A nanobody against a FeoA-like domain

The surface covered by this nanobody consisted of a loop rich in aliphatic and aromatic side chains and the strands on either side of it, with histidine, aspartate and arginine among its polar groups. It belonged to a ferrous iron transporter FeoA-like domain-containing protein from Sphingomonadales. All structures and outcomes described here were computed, and none was verified by measurement.

Target sequence: MTLDTFSPNIAAIIDGINWHNLKENEAHRLRSFGFEEGASIYVRHRGILFWRDPIVVQIGRMTIALRAKTARHIMLRPAENQDIGHG

Starting nanobody: DVQLVESGGGSVQAGGSLRLSCAASGKTSGLFAMGWFRQAPGKEREGVAAGVTGYGMTYYADSVKGRFTVSLDNAENTVYLQMNSLKPEDTALYYCAAGLLYPTPSGKLKPETYWGQGTQVTVSS

Computed backbone of the complex, before any changes:
């Protein structure tokens, strides 16, 4: 399941990232925020003012916003008990 | 609560320009986005443009792309709409909107939307 469609308020783990589909500046930004396979992530909200994106996520202690066109290249799985570390 | 103060509306001939502004005040700690909506007589309100605070993301209705530019001043909690190449069909009451995301005790974010009173834009041929 991709980040752009993942349900808010469910703890998740990054299951993979299609790096080759991302522009270089987008990929650099994601790496700097700690996006990588196995990282804990949490979708906090999707959309604002009736627009369908951004997707607001928490990764580590940061809250950031992503476009749906970026988020669709990030695969998530729901966190299991041993995966839960951050909310 | 959040108060929105709009300015810059008025009458202009087709092809002209106007610049709208809207400042948010009050409990703005959860301010996440600001934008502009419009409603012409007999039509439903539609989104025109919006920006996300701190992220440089902007959104436009197809009918205004290339003519309108939305910008945010995050320090002043103010959104602007530069409207160029205005057409009679742009005539409408333009509303400022602010989108806020509040933390709740459960940890979920609660979205809220606040609206301005609206400012009239009239474009004559």
């Amino acid at each position: 399941m991709t980040l752009d469609t993942f349900s808010p308020n469910i703890a998740a783990i990054i299951d993979g990232i299609n790096w080759h589909n991302l522009k270089e500046n987008e990929a650099h930004r994601l790496r700097s925020f700690g996006f990588e396979e196995g990282a804990s992530i949490y979708v906090r909200h999707r959309g604002i003012l009736f627009w369908r994106d951004p997707i607001v996520v928490q990764i580590g202690r940061m809250t950031i916003a992503l476009r749906a066109k970026t988020a669709r290249h990030i695969m998530l799985r729901p966190a299991e008990n041993q995966d839960i570390g951050h909310g | 609560d959040v108060q929105l103060v709009e300015s810059g509306g008025g009458s202009v001939q087709a092809g002209g320009s106007l610049r709208l502004s809207c400042a948010a005040s009050g409990k703005t700690s959860g301010l996440f986005a600001m934008g502009w909506f419009r409603q012409a007589p007999g039509k439903e309100r539609e989104g025109v443009a919006a920006g996300v605070t701190g992220y440089g993301m902007t959104y436009y209705a197809d009918s205004v792309k290339g003519r309108f530019t939305v910008s945010l001043d995050n320090a002043e909690n103010t959104v602007y709409l530069q409207m160029n190449s205005l057409k009679p069909e742009d005539t409408a009451l333009y509303y400022c909107a602010a989108g806020l995301l509040y933390p709740t005790p459960s940890g979920k974010l609660k979205p809220e939307t606040y609206w301005g009173q609206g400012t009239q834009v009239t474009v004559s041929s």

Residues are numbered sequentially along each chain, without an antibody numbering scheme. Every mutation was in the binder, and each candidate was built from and compared with the working design, the best one up to that point.

1. With arginine in place of Tyr55 and aspartate in place of Gly107, predicted binding suffered. In CDR2, the tyrosine had rested on target Ile64 and Ala65 and hydrogen-bonded to the backbone of Thr63; arginine only grazed that patch. In CDR3, Asp107 kept the backbone hydrogen bond to target Arg44 and added a salt bridge, which perhaps could not repay the lost packing.

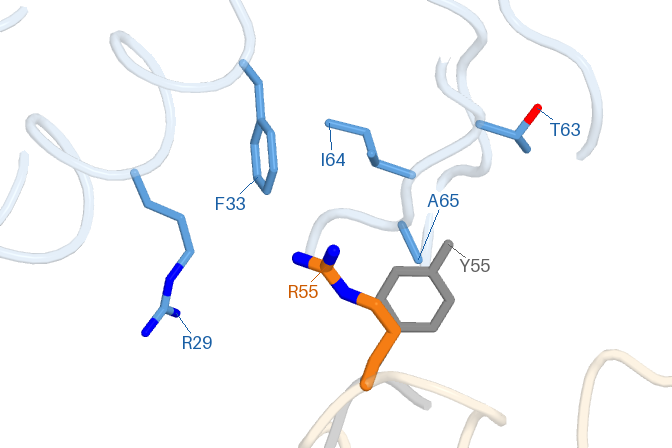
Arginine in place of Tyr55 near target Thr63, Ile64 and Ala65, with the old side chain gray, the new one orange and target residues blue. Throughout, dashed lines are the polar contacts of just the one model drawn; only those that persist from model to model count as bonds in the text.

2. The candidate with glutamate in place of Lys110 was compared with the working design, and its predicted binding was better. Neither CDR3 side chain held a steady contact, and two contacts elsewhere disappeared, so the contacts did not explain the gain. Charge reversal may have suited a surface bearing arginines. Glu110 was carried forward.

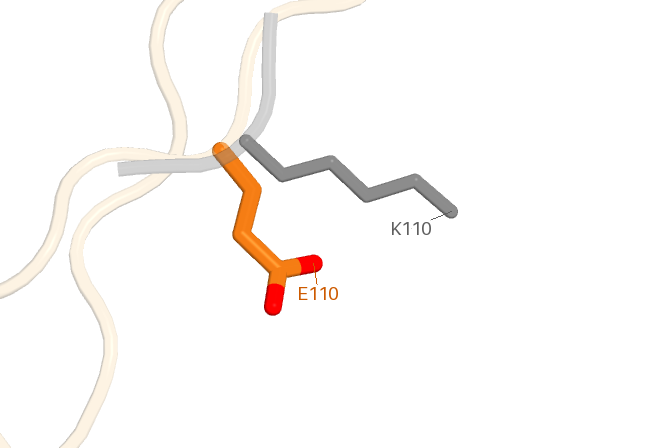
Glutamate in place of Lys110, with no target residue close enough to be drawn.

3. According to the model, tyrosine in place of Gly35, asparagine in place of Tyr59 and isoleucine in place of Leu109 likely diminished binding greatly. No reliable complex emerged. Tyr59 had lain against target Ile48, Trp51, Asp53 and Pro54 while hydrogen-bonding to Asp53, a reach that asparagine could hardly match. A ring at position 35, beside target Leu49, may also have been too bulky.

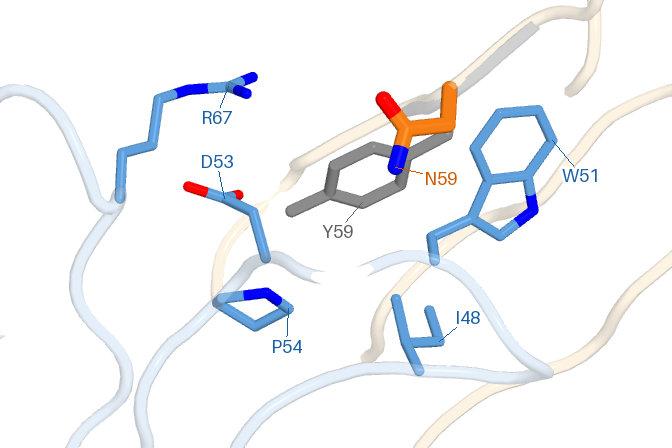
Asparagine in place of Tyr59, laid onto the earlier pose, with target Ile48, Trp51, Asp53, Pro54 and Arg67.

4. Had proline been put in place of Ala97, valine in place of Leu101 and serine in place of Thr113, binding would probably have been severely compromised. The model could not place this candidate confidently. Ala97 had packed against target Leu49 and Leu101 against His45, while Thr113 brushed Leu49. Proline, lacking a backbone hydrogen-bond donor, may have disturbed the base of CDR3.

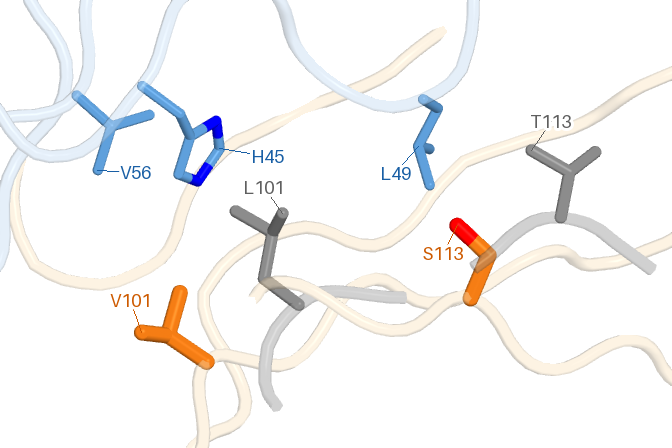
Valine in place of Leu101 and serine in place of Thr113, with target His45, Leu49 and Val56.

5. With valine in place of Ala97, aspartate in place of Ala98 and leucine in place of Thr113, predicted binding fell sharply. Again the pose was uncertain. All three original residues had bordered target Leu49, so added bulk or a charge beside that nonpolar side chain was a plausible cause.

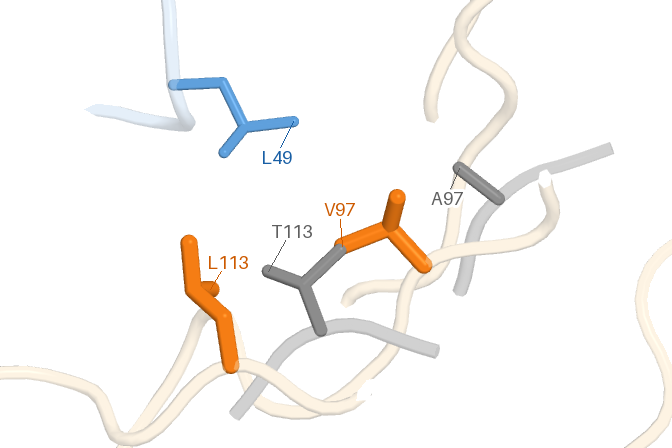
Leucine in place of Thr113 and valine in place of Ala97, with target Leu49.

6. The candidate with phenylalanine in place of Thr53, valine in place of Ala98 and histidine in place of Gly99 was predicted to bind better than the working design. Where glycine had scarcely reached target Leu49, His99 packed against Ile48 and Leu49 and hydrogen-bonded to His45 and the Leu49 backbone. Phe53 made no steady contact, and Val98 only skimmed Leu49. The histidine was the likeliest contributor, although it was not tested alone. All three mutations were kept.

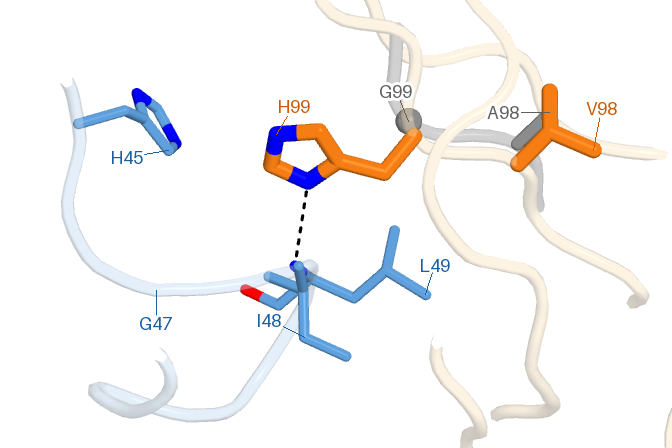
Histidine in place of Gly99 and valine in place of Ala98, with target His45, Gly47, Ile48 and Leu49.

7. The model indicated that asparagine in place of Tyr59, with tyrosine in place of Leu101, likely weakened binding greatly. Asn59 retained only the packing against target Trp51, giving up Ile48, Asp53, Pro54 and Arg67. Tyr101 added a hydrogen bond to target His45 and reached Val56 and Thr63, but binder Phe32, Ala33 and Val52 each lost a contact. The grip on the target loop appeared to have loosened.

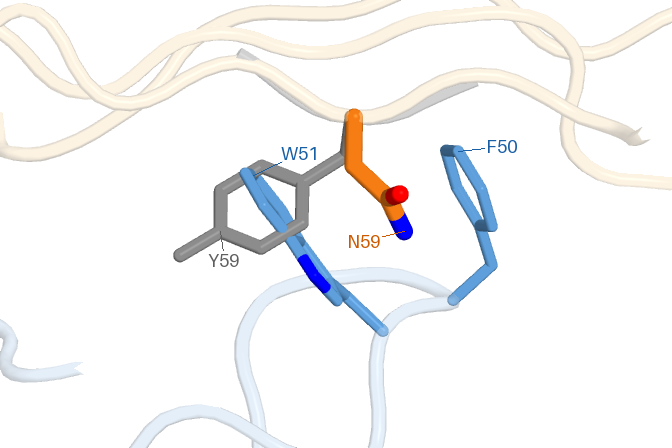
Asparagine in place of Tyr59, with the old binder laid onto the new pose, near target Phe50 and Trp51.

8. Had isoleucine been put in place of Ala33 and threonine in place of Leu109, binding would probably have been much poorer. No dependable pose was found. Ala33 of CDR1 had sat against target Ile48, where a branched side chain may not have fitted. Threonine was also shorter and more polar than the leucine that had spanned target Arg44 and Val56.

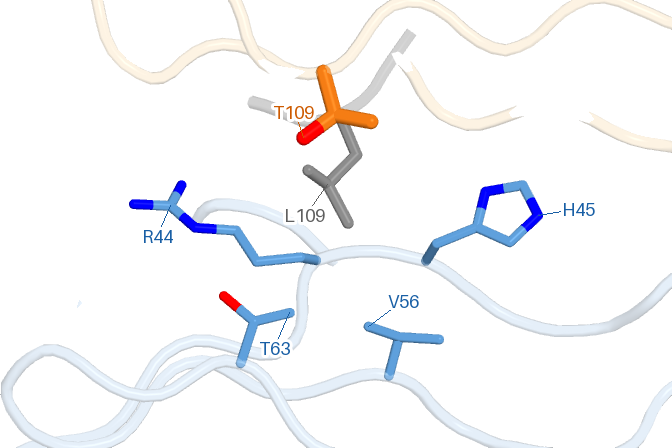
Threonine in place of Leu109, laid onto the earlier pose, with target Arg44, His45, Val56 and Thr63.

9. With isoleucine in place of Phe32, leucine in place of Ala33 and glutamate in place of Ala97, predicted binding suffered heavily. The phenyl ring had covered target Ile48, Pro54 and Val56, whereas isoleucine just brushed Val56. Leu33 reached Pro54 as well as Ile48, and Glu97 put a charge against target Leu49. Binder His99 lost its hold on Leu49, suggesting that the disturbance had spread.

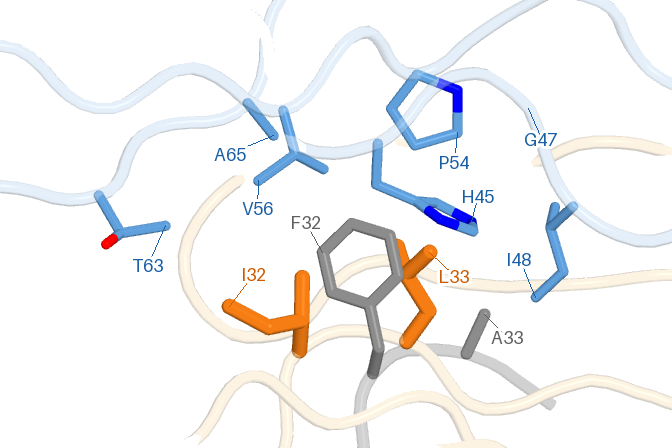
Isoleucine in place of Phe32 and leucine in place of Ala33, with target residues including Ile48, Pro54 and Val56.

10. The candidate with valine in place of Leu101 and glutamate in place of Lys108 was judged far worse than the working design in predicted binding. Val101 still met target His45 and Glu108 still met Asn9. Binder Leu109 left target Val56, but other contacts formed, so the size of the loss went unexplained. Reversing a lysine's charge was evidently no general recipe.

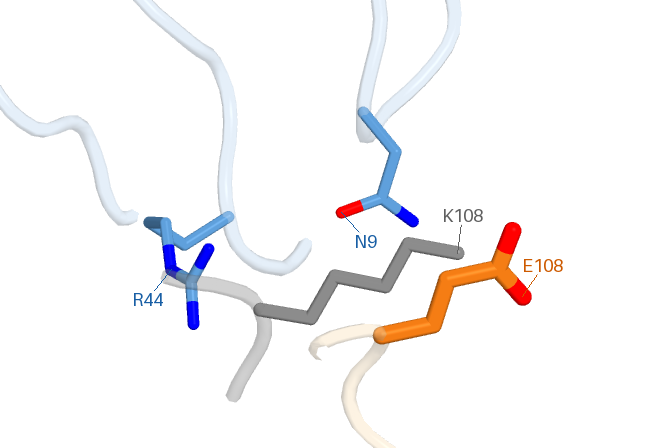
Glutamate in place of Lys108, with target Asn9 and Arg44.

11. By the model's account, arginine in place of Ala33, glycine in place of Ala50 and serine in place of Gly107 likely diminished binding severely. The complex could not be modelled with confidence. The two alanines had packed against target Ile48 and Trp51, respectively. Arginine may have crowded the first contact with a long, charged chain, while glycine removed the methyl group from the second.

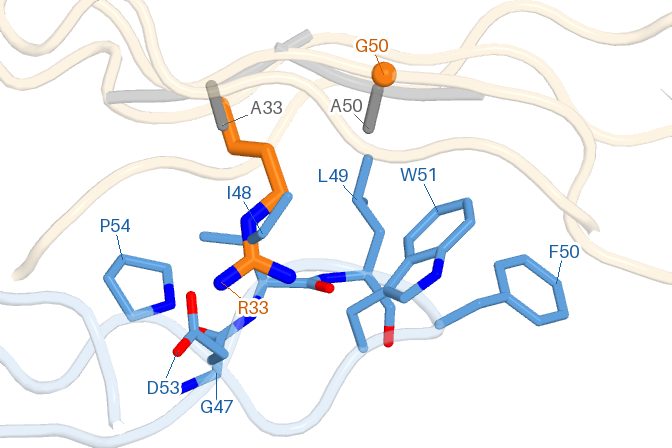
Arginine in place of Ala33 and glycine in place of Ala50, laid onto the earlier pose, with the target loop including Ile48 and Trp51.

12. Had aspartate been put in place of Gly56 and tyrosine in place of Glu112, binding would probably have improved. Neither original residue had held a steady contact, nor did Tyr112. Asp56, in CDR2, lightly touched target Arg67, so charge attraction was a possible reason, though the contacts offered thin evidence. Both mutations entered the working design.

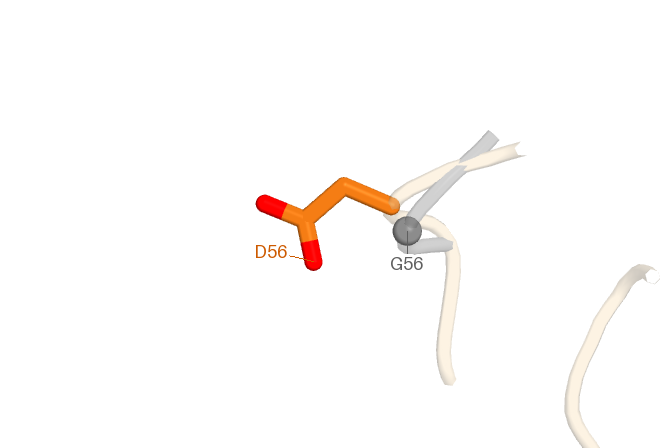
Aspartate in place of Gly56, with no target residue close enough to be drawn.

13. With glutamate in place of His99, predicted binding dropped steeply. Glutamate preserved the hydrogen bonds to target His45 and the Leu49 backbone but lost the packing against Ile48 and Leu49. Binder Phe32 and Leu109 also each lost a contact. This single mutation suggested that hydrogen bonding alone was insufficient here, and that a ring suited the nonpolar neighbours better than a carboxylate.

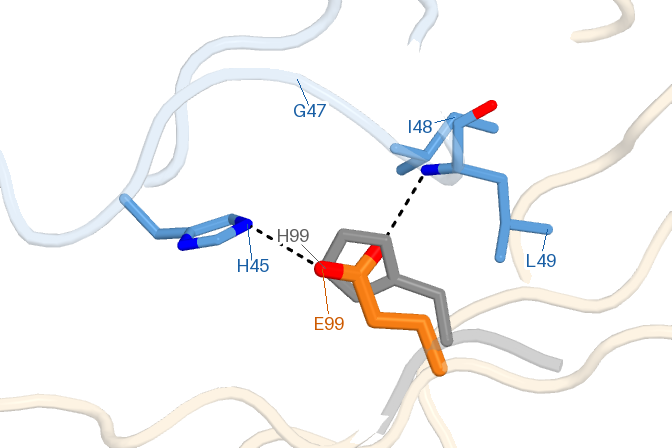
Glutamate in place of His99, with target His45, Gly47, Ile48 and Leu49.

14. The candidate with serine in place of Gly30 and aspartate in place of Thr113 was judged about equivalent to the working design in predicted binding. Position 30 still had no steady contact, and position 113 still grazed target Leu49. Binder His99 traded a backbone hydrogen bond at target Leu49 for one at Gly47. These peripheral changes seemed tolerated but were not kept.

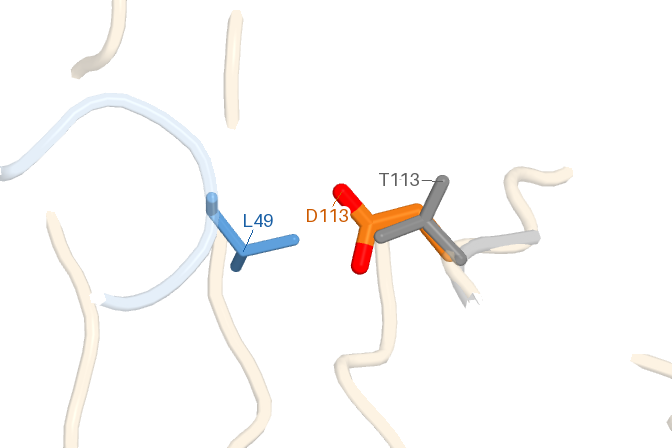
Aspartate in place of Thr113, with target Leu49.

15. The model suggested that histidine in place of Phe32, leucine in place of Met57 and histidine in place of Leu101 likely reduced binding greatly. It gave no trustworthy pose. Flexible Met57 had stretched across target Pro54, Ala65, Leu66 and Arg67, a path that branched leucine might not follow. Both histidines also brought polarity to sites of nonpolar packing.

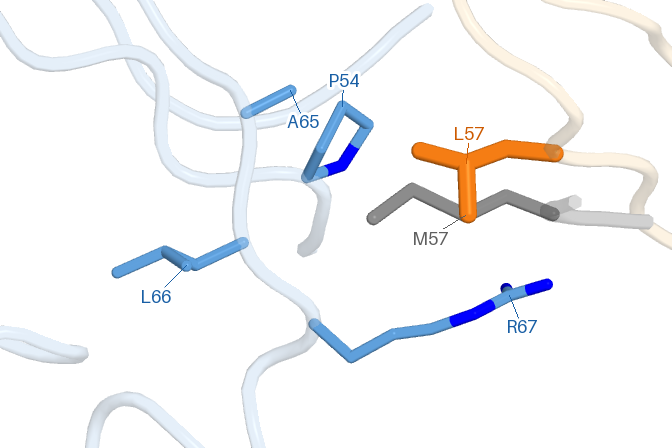
Leucine in place of Met57, with target Pro54, Ala65, Leu66 and Arg67.

16. Had tyrosine been put in place of Leu101 and glutamine in place of Pro111, binding would probably have been compromised. Both new side chains kept the packing against target His45 and hydrogen-bonded to it, and Tyr101 also reached Val56 and the Gly47 backbone. Binder His99, however, lost its own bond to His45. The newcomers may have competed for that partner, and removing proline may have loosened CDR3.

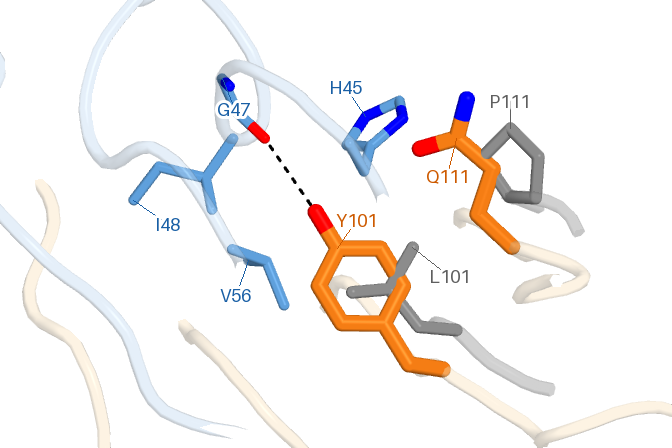
Tyrosine in place of Leu101 and glutamine in place of Pro111, with target His45, Gly47, Ile48 and Val56.

17. With tyrosine in place of Val98, predicted binding declined. Valine's light touch on target Leu49 vanished, and the tyrosine found no steady partner. Neighbouring binder His99 lost its hydrogen bond to target His45, suggesting that the large ring had shifted CDR3.

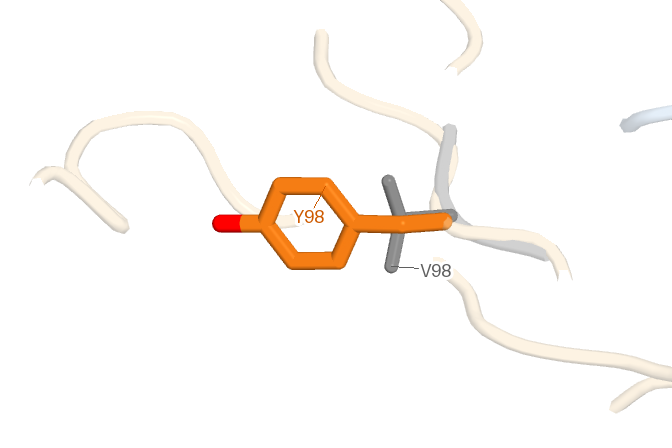
Tyrosine in place of Val98, with no target residue close enough to be drawn.

18. The candidate with methionine in place of Ala50 and leucine in place of Tyr59 was predicted to bind far worse than the working design. Met50 added target Ile48 to its contact with Trp51. Leu59 kept Trp51 and Asp53 but lost Ile48, Pro54 and the hydrogen bond to Asp53. Like asparagine earlier, leucine seemed unable to supply the tyrosine's combination of breadth and hydrogen bonding.

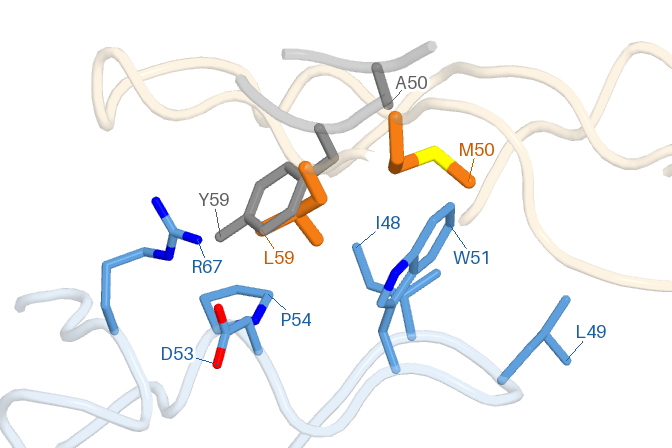
Leucine in place of Tyr59 and methionine in place of Ala50, with target residues including Ile48, Trp51, Asp53 and Pro54.

19. According to the model, phenylalanine in place of Met34 likely diminished binding greatly. Either side chain only skimmed target Leu49, yet binder Phe32 lost target Pro54, Ala97 lost Leu49, and His99 lost its bond to His45. This CDR1 position usually points into a nanobody's core, so the rigid ring may have displaced the loops from within.

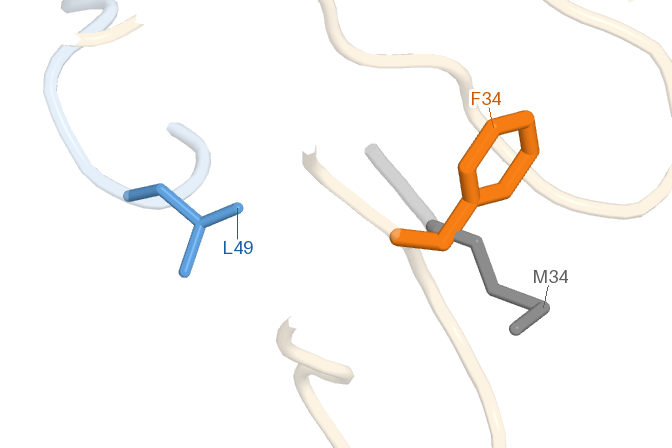
Phenylalanine in place of Met34, with target Leu49.

The best design overall was candidate 12, which carried Phe53, Asp56, Val98, His99, Glu110 and Tyr112. Its predicted binding was far better than that of the starting nanobody, and its interface was modelled with confidence.

Final nanobody: DVQLVESGGGSVQAGGSLRLSCAASGKTSGLFAMGWFRQAPGKEREGVAAGVFGYDMTYYADSVKGRFTVSLDNAENTVYLQMNSLKPEDTALYYCAVHLLYPTPSGKLEPYTYWGQGTQVTVSS

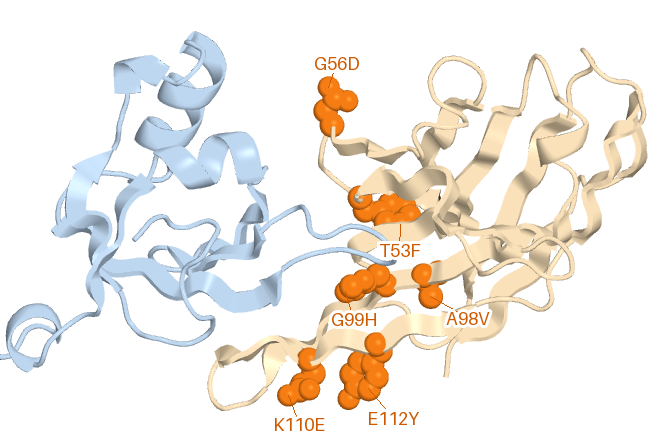
The whole final complex, with the target pale blue, the binder pale orange and the side chains that differ from the start as orange spheres.

The predictions favored a binder that enclosed the target loop from Ile48 to Pro54 with well-fitted rings. Binder Phe32 covered target Ile48, Pro54 and Val56; Tyr59 joined broad packing to a hydrogen bond with Asp53; and His99 packed against Ile48 and Leu49 while bonding to His45. Small alanines at binder positions 33, 50 and 97 completed the fit. On one flank, binder Tyr55 and Met57 covered the target stretch from Ile64 to Arg67. On the other, nonpolar Leu101, Leu109 and Pro111 and the backbone of Gly107 met target Arg44 and His45. Most of these preferences were inferred from combined mutations, with single changes directly supporting histidine over glutamate at 99, valine over tyrosine at 98, methionine over phenylalanine at 34 and glutamate over lysine at 110.

Acidic residues appeared in improved designs at the margins, at binder positions 56 and 110. The predictions argued against replacing the contacting rings, enlarging the alanines, setting charge tightly against target Ile48 and Leu49, or adding bulk at positions 34 and 98. They favored preserving close packing over gaining a hydrogen bond or salt bridge at its expense.